User: The target is the molybdopterin synthase sulfur carrier subunit from Planctomycetales.

Target sequence: MKITVRIPSVLRSCCGGTTEFSLNATNVNTALERIEQDYPSLYTSICNETGSVRQHINLFVNSGLVCGEDFKRPFQSEDILYIFQAVSGG

Starting nanobody, numbered sequentially along the chain: DVQLVESGGGLVQAGGSLGLSCAASGTIKNVLQIGWYRQAPGKQREMVATSFVFLRQHYADSAKGRFTISRDNAKNTVYLQMNSLKPEDTAVYYCNYAREISDEIISAYWGQGTQVTVSS

Predicted complex (target, then binder):
Amino acid sequence: MKITVRIPSVLRSCCGGTTEFSLNATNVNTALERIEQDYPSLYTSICNETGSVRQHINLFVNSGLVCGEDFKRPFQSEDILYIFQAVSGG
Amino acid sequence: DVQLVESGGGLVQAGGSLGLSCAASGTIKNVLQIGWYRQAPGKQREMVATSFVFLRQHYADSAKGRFTISRDNAKNTVYLQMNSLKPEDTAVYYCNYAREISDEIISAYWGQGTQVTVSS
């Protein structure tokens, strides 16, 4: 499934300054694997050494914060993966 | 800080309906999205229904056509109407707000959860 990845301004230098790019992936987990292959600097900014998303990063698919089982939920056509910085809300 | 309190859970027979509510204890500025998530026994938390404020709603395939997310801004309350309930809908349901603290920095808020049990 071809999806759009939206990059926050603080990480755009990791992708040549682009605000977004497309990639082919079946779910969030495979999207992260493709980012590791194609944009390693972006990957190390959003994931730790064990492949888990860092505490200061929120991933959204469309309007939904990605939690637990959502990492393996299949993408639909025209899905957008957003990368945001996170702050604890309380 | 804002606290979220879910209500409306309970025991219901398969085919039945429940309406869940989520009240926020104060005004949440710059709300980006609202959502309902659930955690079934032996599973991790998953999205059920979400909406960008004043924009398109998104539903898990298991919820499409049966569940509806809505919001009453005047009451500071988010709702999930659940119809045609199935035993596999049994879970703790959590409401979620996300707000933009500053440009591209997101703060997420979670309720304590409300149990929904659907008997066959």
């Amino acid at each position: 499934m071809k999806i759009t990845v939206r990059i926050p301004s603080v990480l755009r230098s990791c992708c040549g300054g682009t605000t977004e790019f497309s990639l082919n992936a079946t779910n969030v987990n495979t999207a992260l694997e493709r980012i590791e292959q194609d944009y390693p600097s972006l990957y190390t900014s959003i994931c730790n050494e064990t492949g888990s998303v860092r505490q200061h990063i929120n991933l959204f698919v469309n309007s939904g914060l990605v939690c637990g089982e959502d990492f393996k939920r299949p993408f639909q056509s025209e899905d957008i993966l957003y990368i945001f910085q996170a702050v604890s809300g309380g | 800080d804002v606290q979220l309190v879910e209500s409306g859970g309970g025991l219901v027979q398969a085919g039945g309906s429940l309406g869940l509510s989520c009240a926020a204890s104060g005004t949440i500025k710059n709300v980006l999205q609202i959502g309902w998530y659930r955690q079934a026994p032996g599973k991790q938390r998953e999205m059920v229904a979400t909406s960008f404020v004043f924009l398109r709603q998104h539903y898990a395939d298991s919820a499409k056509g049966r569940f509806t997310i809505s919001r009453d801004n005047a009451k500071n309350t988010v709702y999930l109407q659940m119809n045609s309930l199935k035993p596999e809908d049994t879970a703790v349901y959590y409401c979620n707000y996300a707000r933009e603290i500053s440009d591209e920095i997101i703060s997420a808020y979670w309720g304590q959860g409300t149990q929904v049990t659907v008997s066959s």

Model: All structures and binding effects here are computed, not measured.

User: The first trial is A98M+I105Y, in the binder's CDR3. A98 rests against the target's F60, and I105 against its Q85 and V87. What happens?

Model: Predicted binding is much weaker, and no reliable pose emerges. Both side chains grow, so crowding is plausible, but either could be responsible. The starting sequence remains the working design.

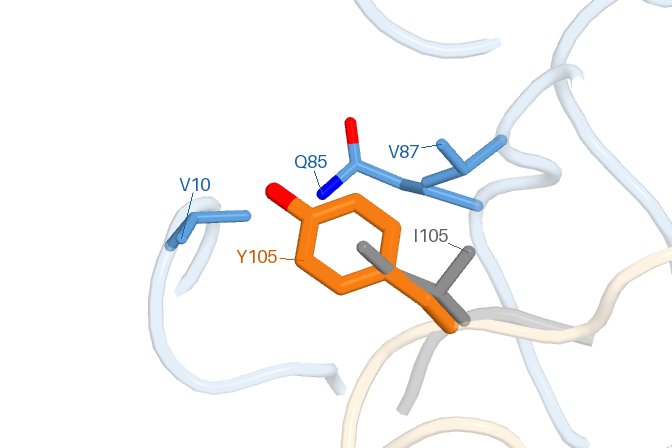
I105Y near target V10, Q85 and V87, with the old side chain gray, the new one orange and target residues blue. The close-ups each come from a single predicted structure, whose polar contacts are dashed; the text goes by what most predictions agree on, which may be fewer bonds.

User: What about S107L? This CDR3 serine only grazes the target's V87 and S88.

Model: It is a poorer predicted binder. Leucine brushes the same residues and G89, apparently finding little to bury itself against. Some contacts form elsewhere, but the binder's A98 loses target F60.

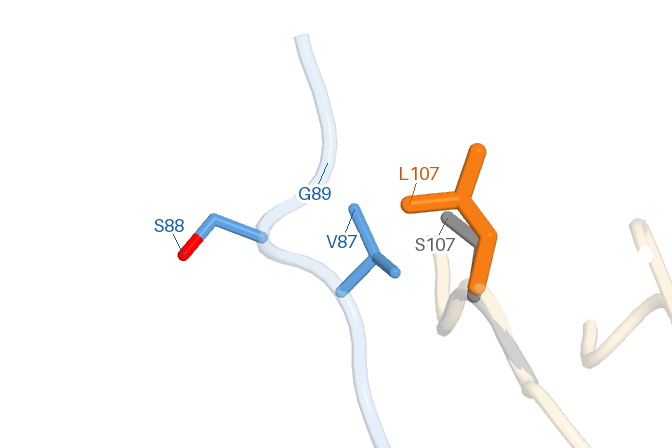
S107L beside target V87, S88 and G89.

User: And I106L? In CDR3, I106 packs against target F60 and F84, and its backbone hydrogen-bonds to Q85 and V87.

Model: The variant is predicted to bind more weakly. Leucine keeps all those contacts, so they don't explain the result. Isoleucine's branching near the backbone may better suit this strand-like pairing.

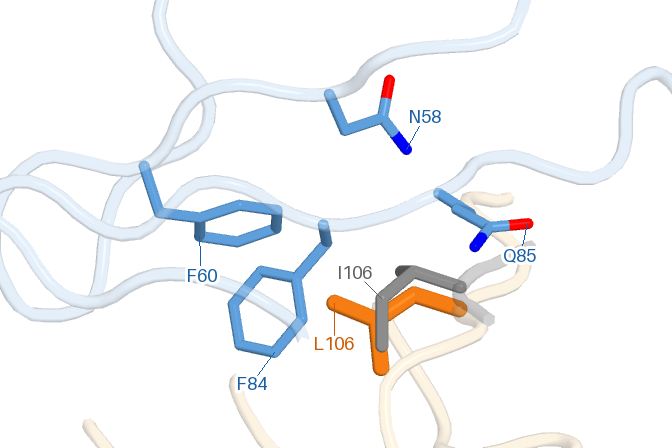
I106L with target N58, F60, F84 and Q85.

User: Next is E104I, also in CDR3. E104 touches target P8, hydrogen-bonds to S9, forms a salt bridge with R12 and pairs backbones with Q85.

Model: It scores far below the working design, with no dependable pose. Isoleucine's side chain cannot accept hydrogen bonds, which probably matters beside S9.

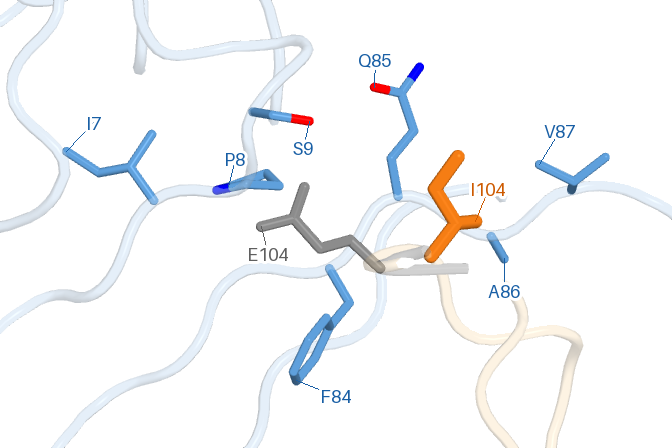
E104I among target P8, S9, F84 and Q85.

User: In CDR2, T50 hydrogen-bonds to target S63 and lies against S63 and G64. How does T50E do?

Model: Predicted binding is far weaker, and the binder cannot be placed with confidence. A longer, charged side chain may not fit so close to the target's loop.

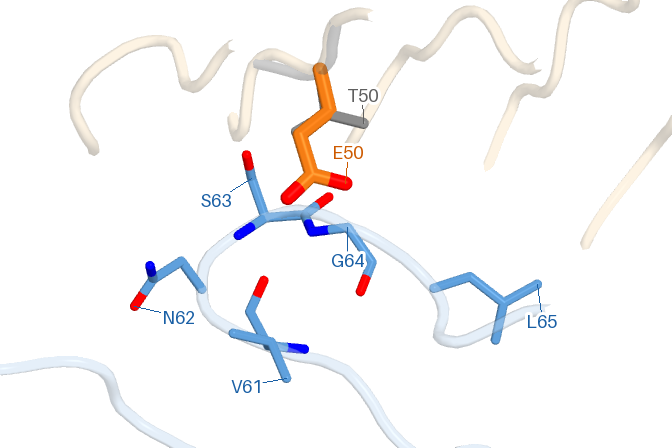
T50E overlaid on the working design's pose, near target N62, S63 and G64.

User: And T50D, at that same contact with S63 and G64?

Model: This too is a much poorer predicted binder, without a trustworthy pose. Aspartate is close to threonine in size, so length is unlikely to be the whole problem. Burying a charge here may be costly.

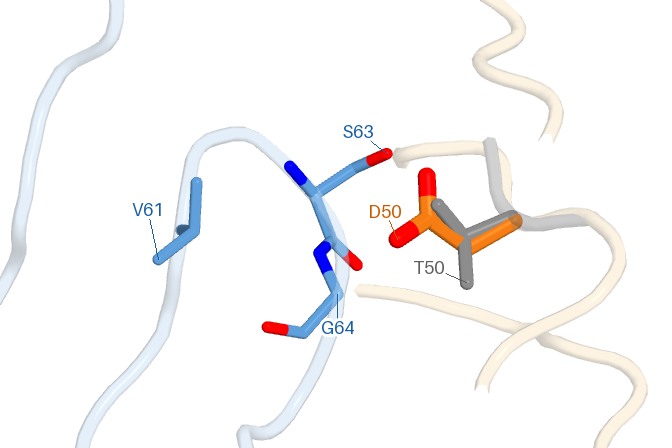
T50D overlaid on the working design's pose, near target V61, S63 and G64.

User: What does Q33Y do? In CDR1, Q33 leans on the target's F60.

Model: It is predicted to bind far more weakly, and its placement is uncertain. Tyrosine could in principle stack with F60, but its rigid ring may lack room.

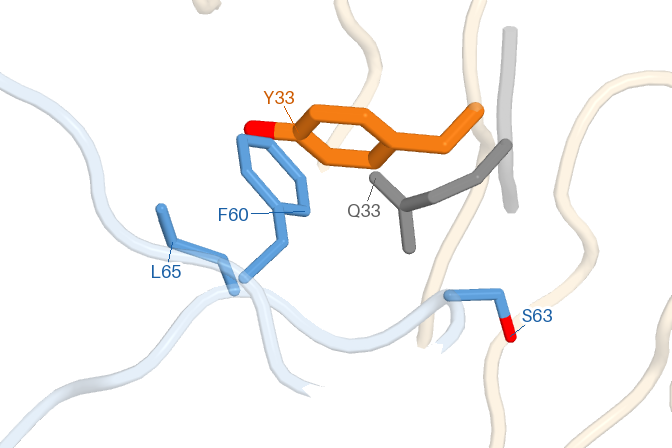
Q33Y with target F60, S63 and L65.

User: Take E104Y+I105T. E104 engages target P8, S9, R12 and Q85, while I105 rests on Q85 and V87.

Model: The pair scores far below the working design and gives no reliable pose. It removes the acid near S9 and shrinks the hydrophobic surface facing V87. Either could hurt.

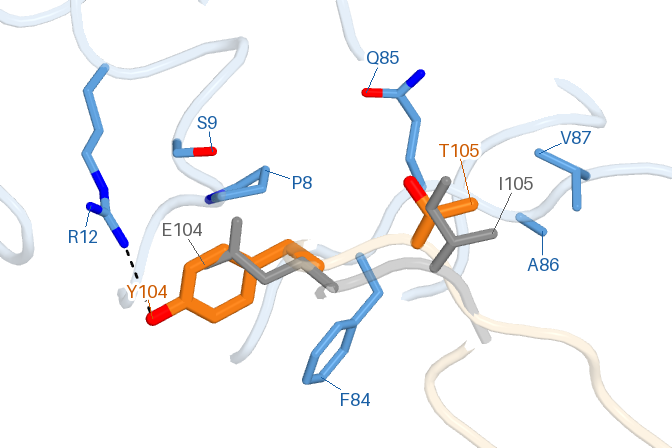
E104Y+I105T near target P8, S9, R12, Q85 and V87.

User: How about T50H, replacing the threonine that sits against target S63 and G64?

Model: Predicted binding is again much weaker, with no convincing pose. Histidine can hydrogen-bond but is bulky. Taken with the two acids, this suggests the site needs something both small and uncharged.

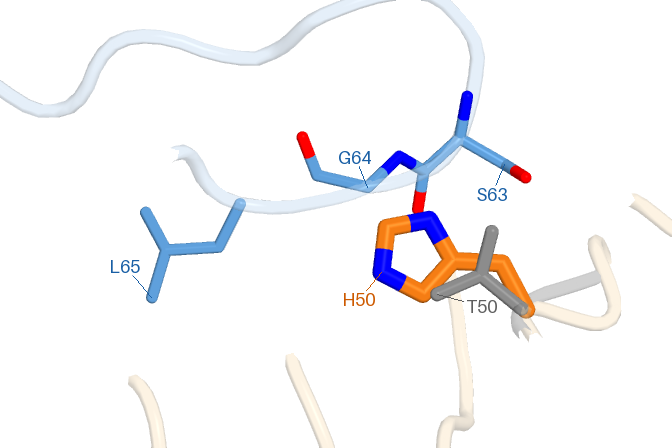
T50H overlaid on the working design's pose, near target S63, G64 and L65.

User: Now F52L+A98D. F52 in CDR2 covers target N62 and S63, and A98 touches F60.

Model: It is a far poorer predicted binder, and no pose is well supported. A charge against F60's ring seems unfavorable, though losing the binder's own ring could matter too.

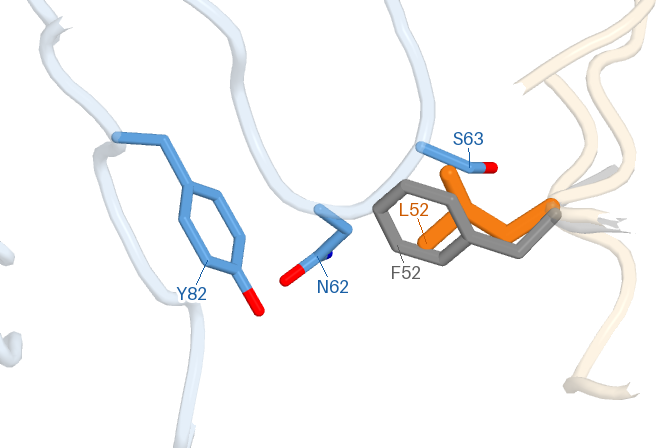
F52L overlaid on the working design's pose, near target N62, S63 and Y82.

User: And F52S+S107F? F52 lies over target N62 and S63, while S107 skims V87 and S88.

Model: This variant is predicted to bind much more weakly and has no credible pose. It may suffer from uncovering the N62 loop, from added bulk near V87, or from both.

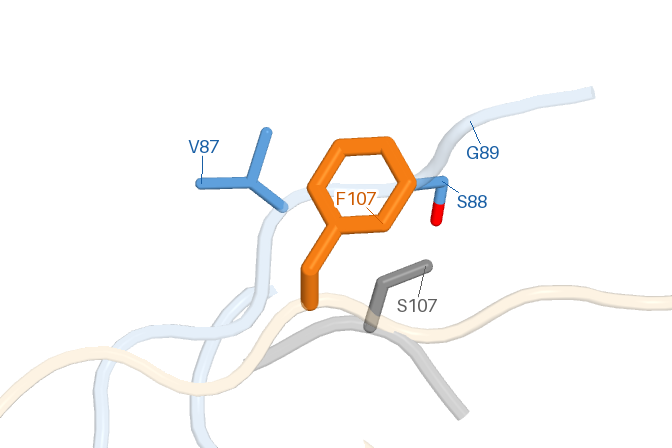
S107F beside target V87, S88 and G89.

User: What about Q33S, at the CDR1 glutamine touching target F60?

Model: Predicted binding is stronger, so Q33S enters the working design. Serine touches target S63 and hydrogen-bonds to its backbone. The binder's S51 also gains a backbone hydrogen bond to S63, and its F52 reaches target Y82. A small polar residue probably lets this loop settle in, where tyrosine would obstruct it.

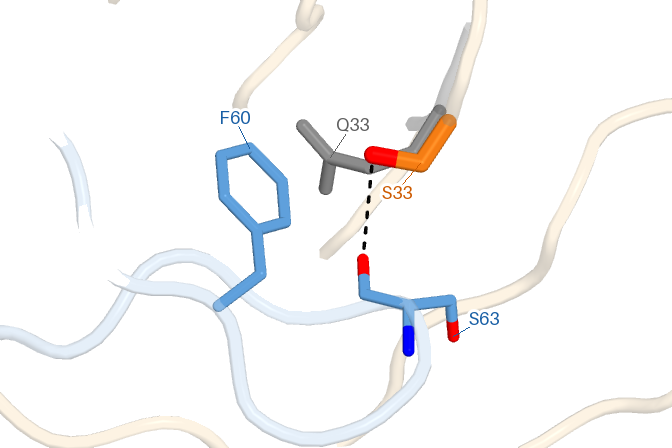
Q33S with target F60 and S63.

User: Next comes H58N+I106L. H58 in CDR2 touches target N62 and hydrogen-bonds to S63. I106 packs against F60 and F84, with backbone bonds to the target's N58, Q85 and V87.

Model: It scores far below the working design. The asparagine keeps the S63 bond but loses N62, and L106 loses the backbone bond to V87. The binder's S33 and S51 also give up contacts with S63. Both patches seem to loosen, though the changes cannot be separated here.

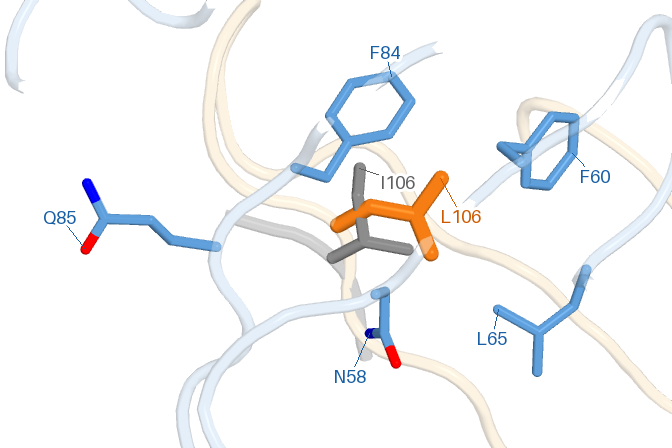
I106L with target N58, F60, L65, F84 and Q85.

User: How does A98V+E104D fare? A98 meets target F60, and E104 holds P8, S9, R12 and Q85.

Model: The pair is predicted to bind more tightly and joins Q33S in the working design. V98 still touches F60. D104 keeps P8 and the bonds to the backbones of S9 and Q85, but loses the R12 salt bridge and the bond to S9's side chain. The binder's I106 now packs against target N58 and A86, though its bond to N58 goes. Valine may fill space better, or the shorter acid may seat CDR3 differently. Neither can be credited alone, but the salt bridge appears dispensable.

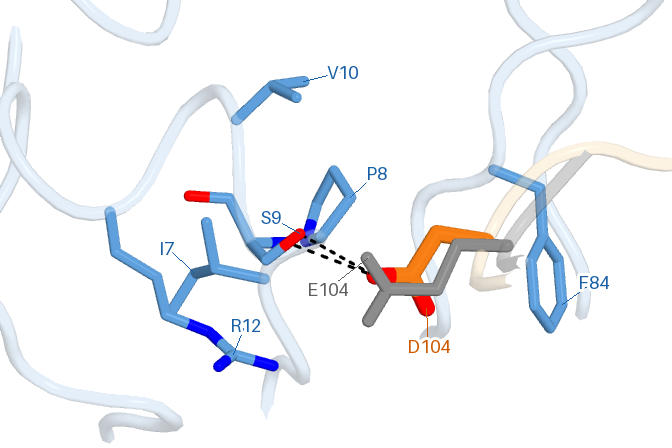
E104D near target P8, S9, V10 and R12.

User: What does I106L do in this background? I106 now touches target N58, F60, F84 and A86, and pairs backbones with Q85 and V87.

Model: Predicted binding is weaker. Leucine retains both phenylalanines and the backbone pairing but loses N58 and A86, and the binder's S107 drops its hydrogen bond to V87. Shape seems to matter here as well as hydrophobicity.

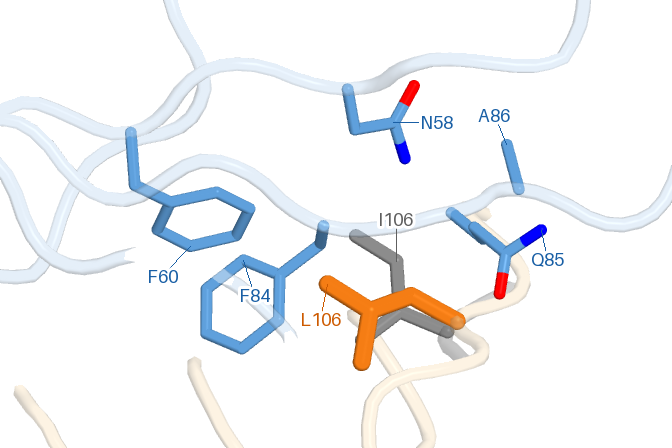
I106L with target N58, F60, F84, Q85 and A86.

User: And N96L+V98I, in CDR3? N96 hardly reaches target L65, and V98 sits against F60.

Model: It is a much poorer predicted binder. L96 packs against L65 and I98 keeps F60, but the binder's E46 and M47 lose their bonds to target R73, and S51 loses its bond to S63. The added bulk may push the binder out of position.

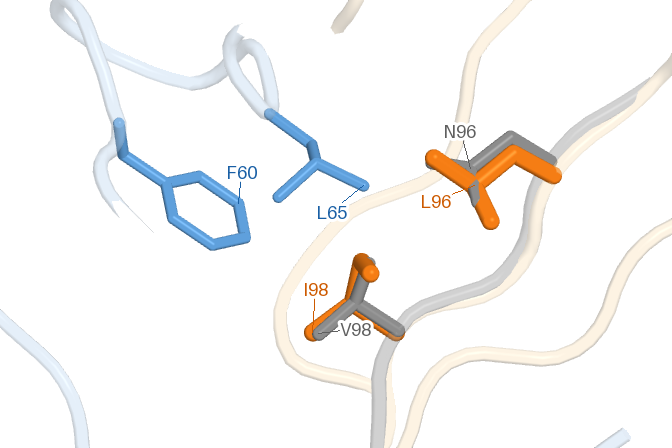
N96L+V98I beside target F60 and L65.

User: What about L32F? This CDR1 leucine rests on target F84.

Model: It scores below the working design. The ring reaches both F60 and F84, yet the binder's E46 and M47 again lose target R73. A local gain may come at the expense of fit elsewhere.

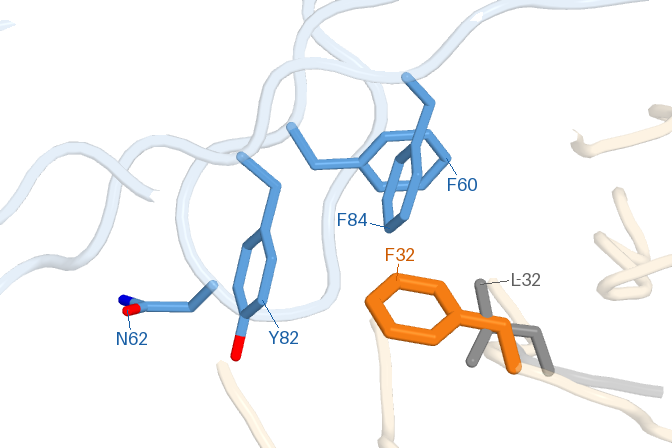
L32F among target F60, N62, Y82 and F84.

User: And F52Y? In CDR2, F52 now lies against target N62, S63 and Y82.

Model: The variant is predicted to bind more weakly. Tyrosine hydrogen-bonds to N62's backbone but loses Y82, and the binder's I106 loses target A86. The new bond may draw the ring away from more useful packing.

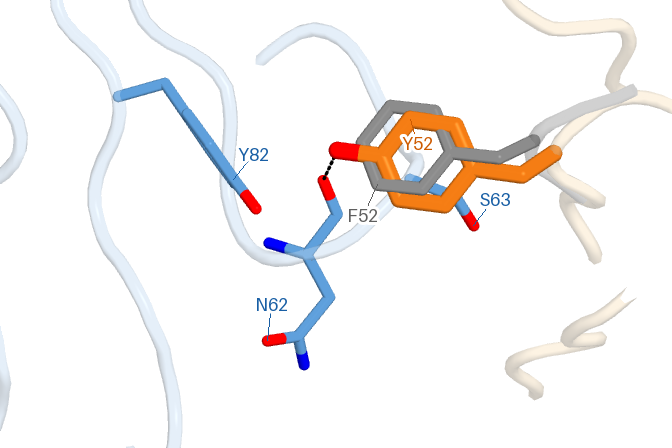
F52Y with target N62, S63 and Y82.

User: What happens with L32F+I106L? L32 touches target F84, while I106 contacts N58, F60, F84 and A86 and pairs with Q85 and V87.

Model: Predicted binding is weaker, as with each change alone. F32 adds F60, while L106 keeps the backbone pairing but again loses N58 and A86. The larger ring apparently does not make up for leucine's fit.

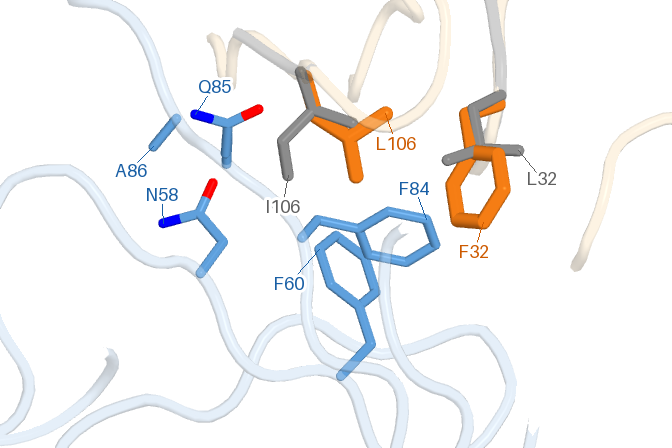
L32F+I106L among target N58, F60, F84, Q85 and A86.

User: Which design comes out best overall?

Model: The working design, carrying Q33S+A98V+E104D. Its predicted binding is much stronger than the starting nanobody's, and its interface is modelled with confidence.

Final sequence: DVQLVESGGGLVQAGGSLGLSCAASGTIKNVLSIGWYRQAPGKQREMVATSFVFLRQHYADSAKGRFTISRDNAKNTVYLQMNSLKPEDTAVYYCNYVREISDDIISAYWGQGTQVTVSS

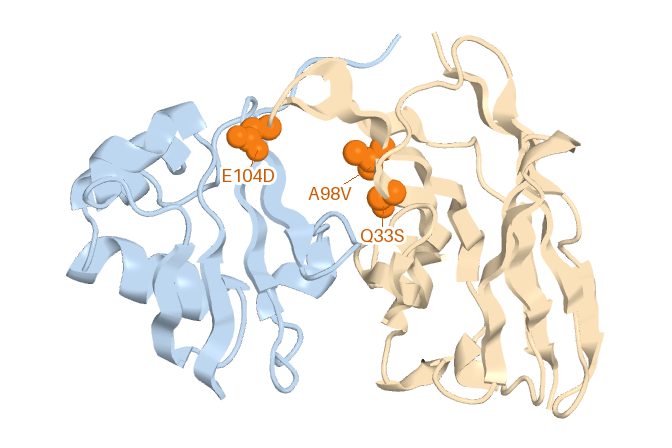
The final complex, with the target pale blue, the binder pale orange and side chains that differ from the start as orange spheres.

User: So what does this target want from a binder?

Model: The predictions favor compact hydrophobic side chains against the target's F60 and F84: leucine at binder position 32, isoleucine at 106 and valine at 98. CDR3 pairs its backbone with target Q85 and V87, with I105 packed alongside and an acid at 104 near S9. Aspartate serves there without reaching R12, although it appears only together with V98.

Around the target's N62, S63 and G64, they favor small, uncharged hydrogen-bonding residues at binder positions 33 and 50, with F52 and H58 covering the loop. The framework also carries part of the interface, though no trial changes it: Y37 and W110 meet target L65 and C67, and binder residues 43 to 47 run along G68, E69, D70 and R73.

The predictions disfavor charge or bulk at 50, tyrosine at 33 or 52, phenylalanine at 32, isoleucine at 104, and leucine at 106 or 107. Several variants add a local contact yet are poorer predicted binders, so a change is best judged across the whole interface.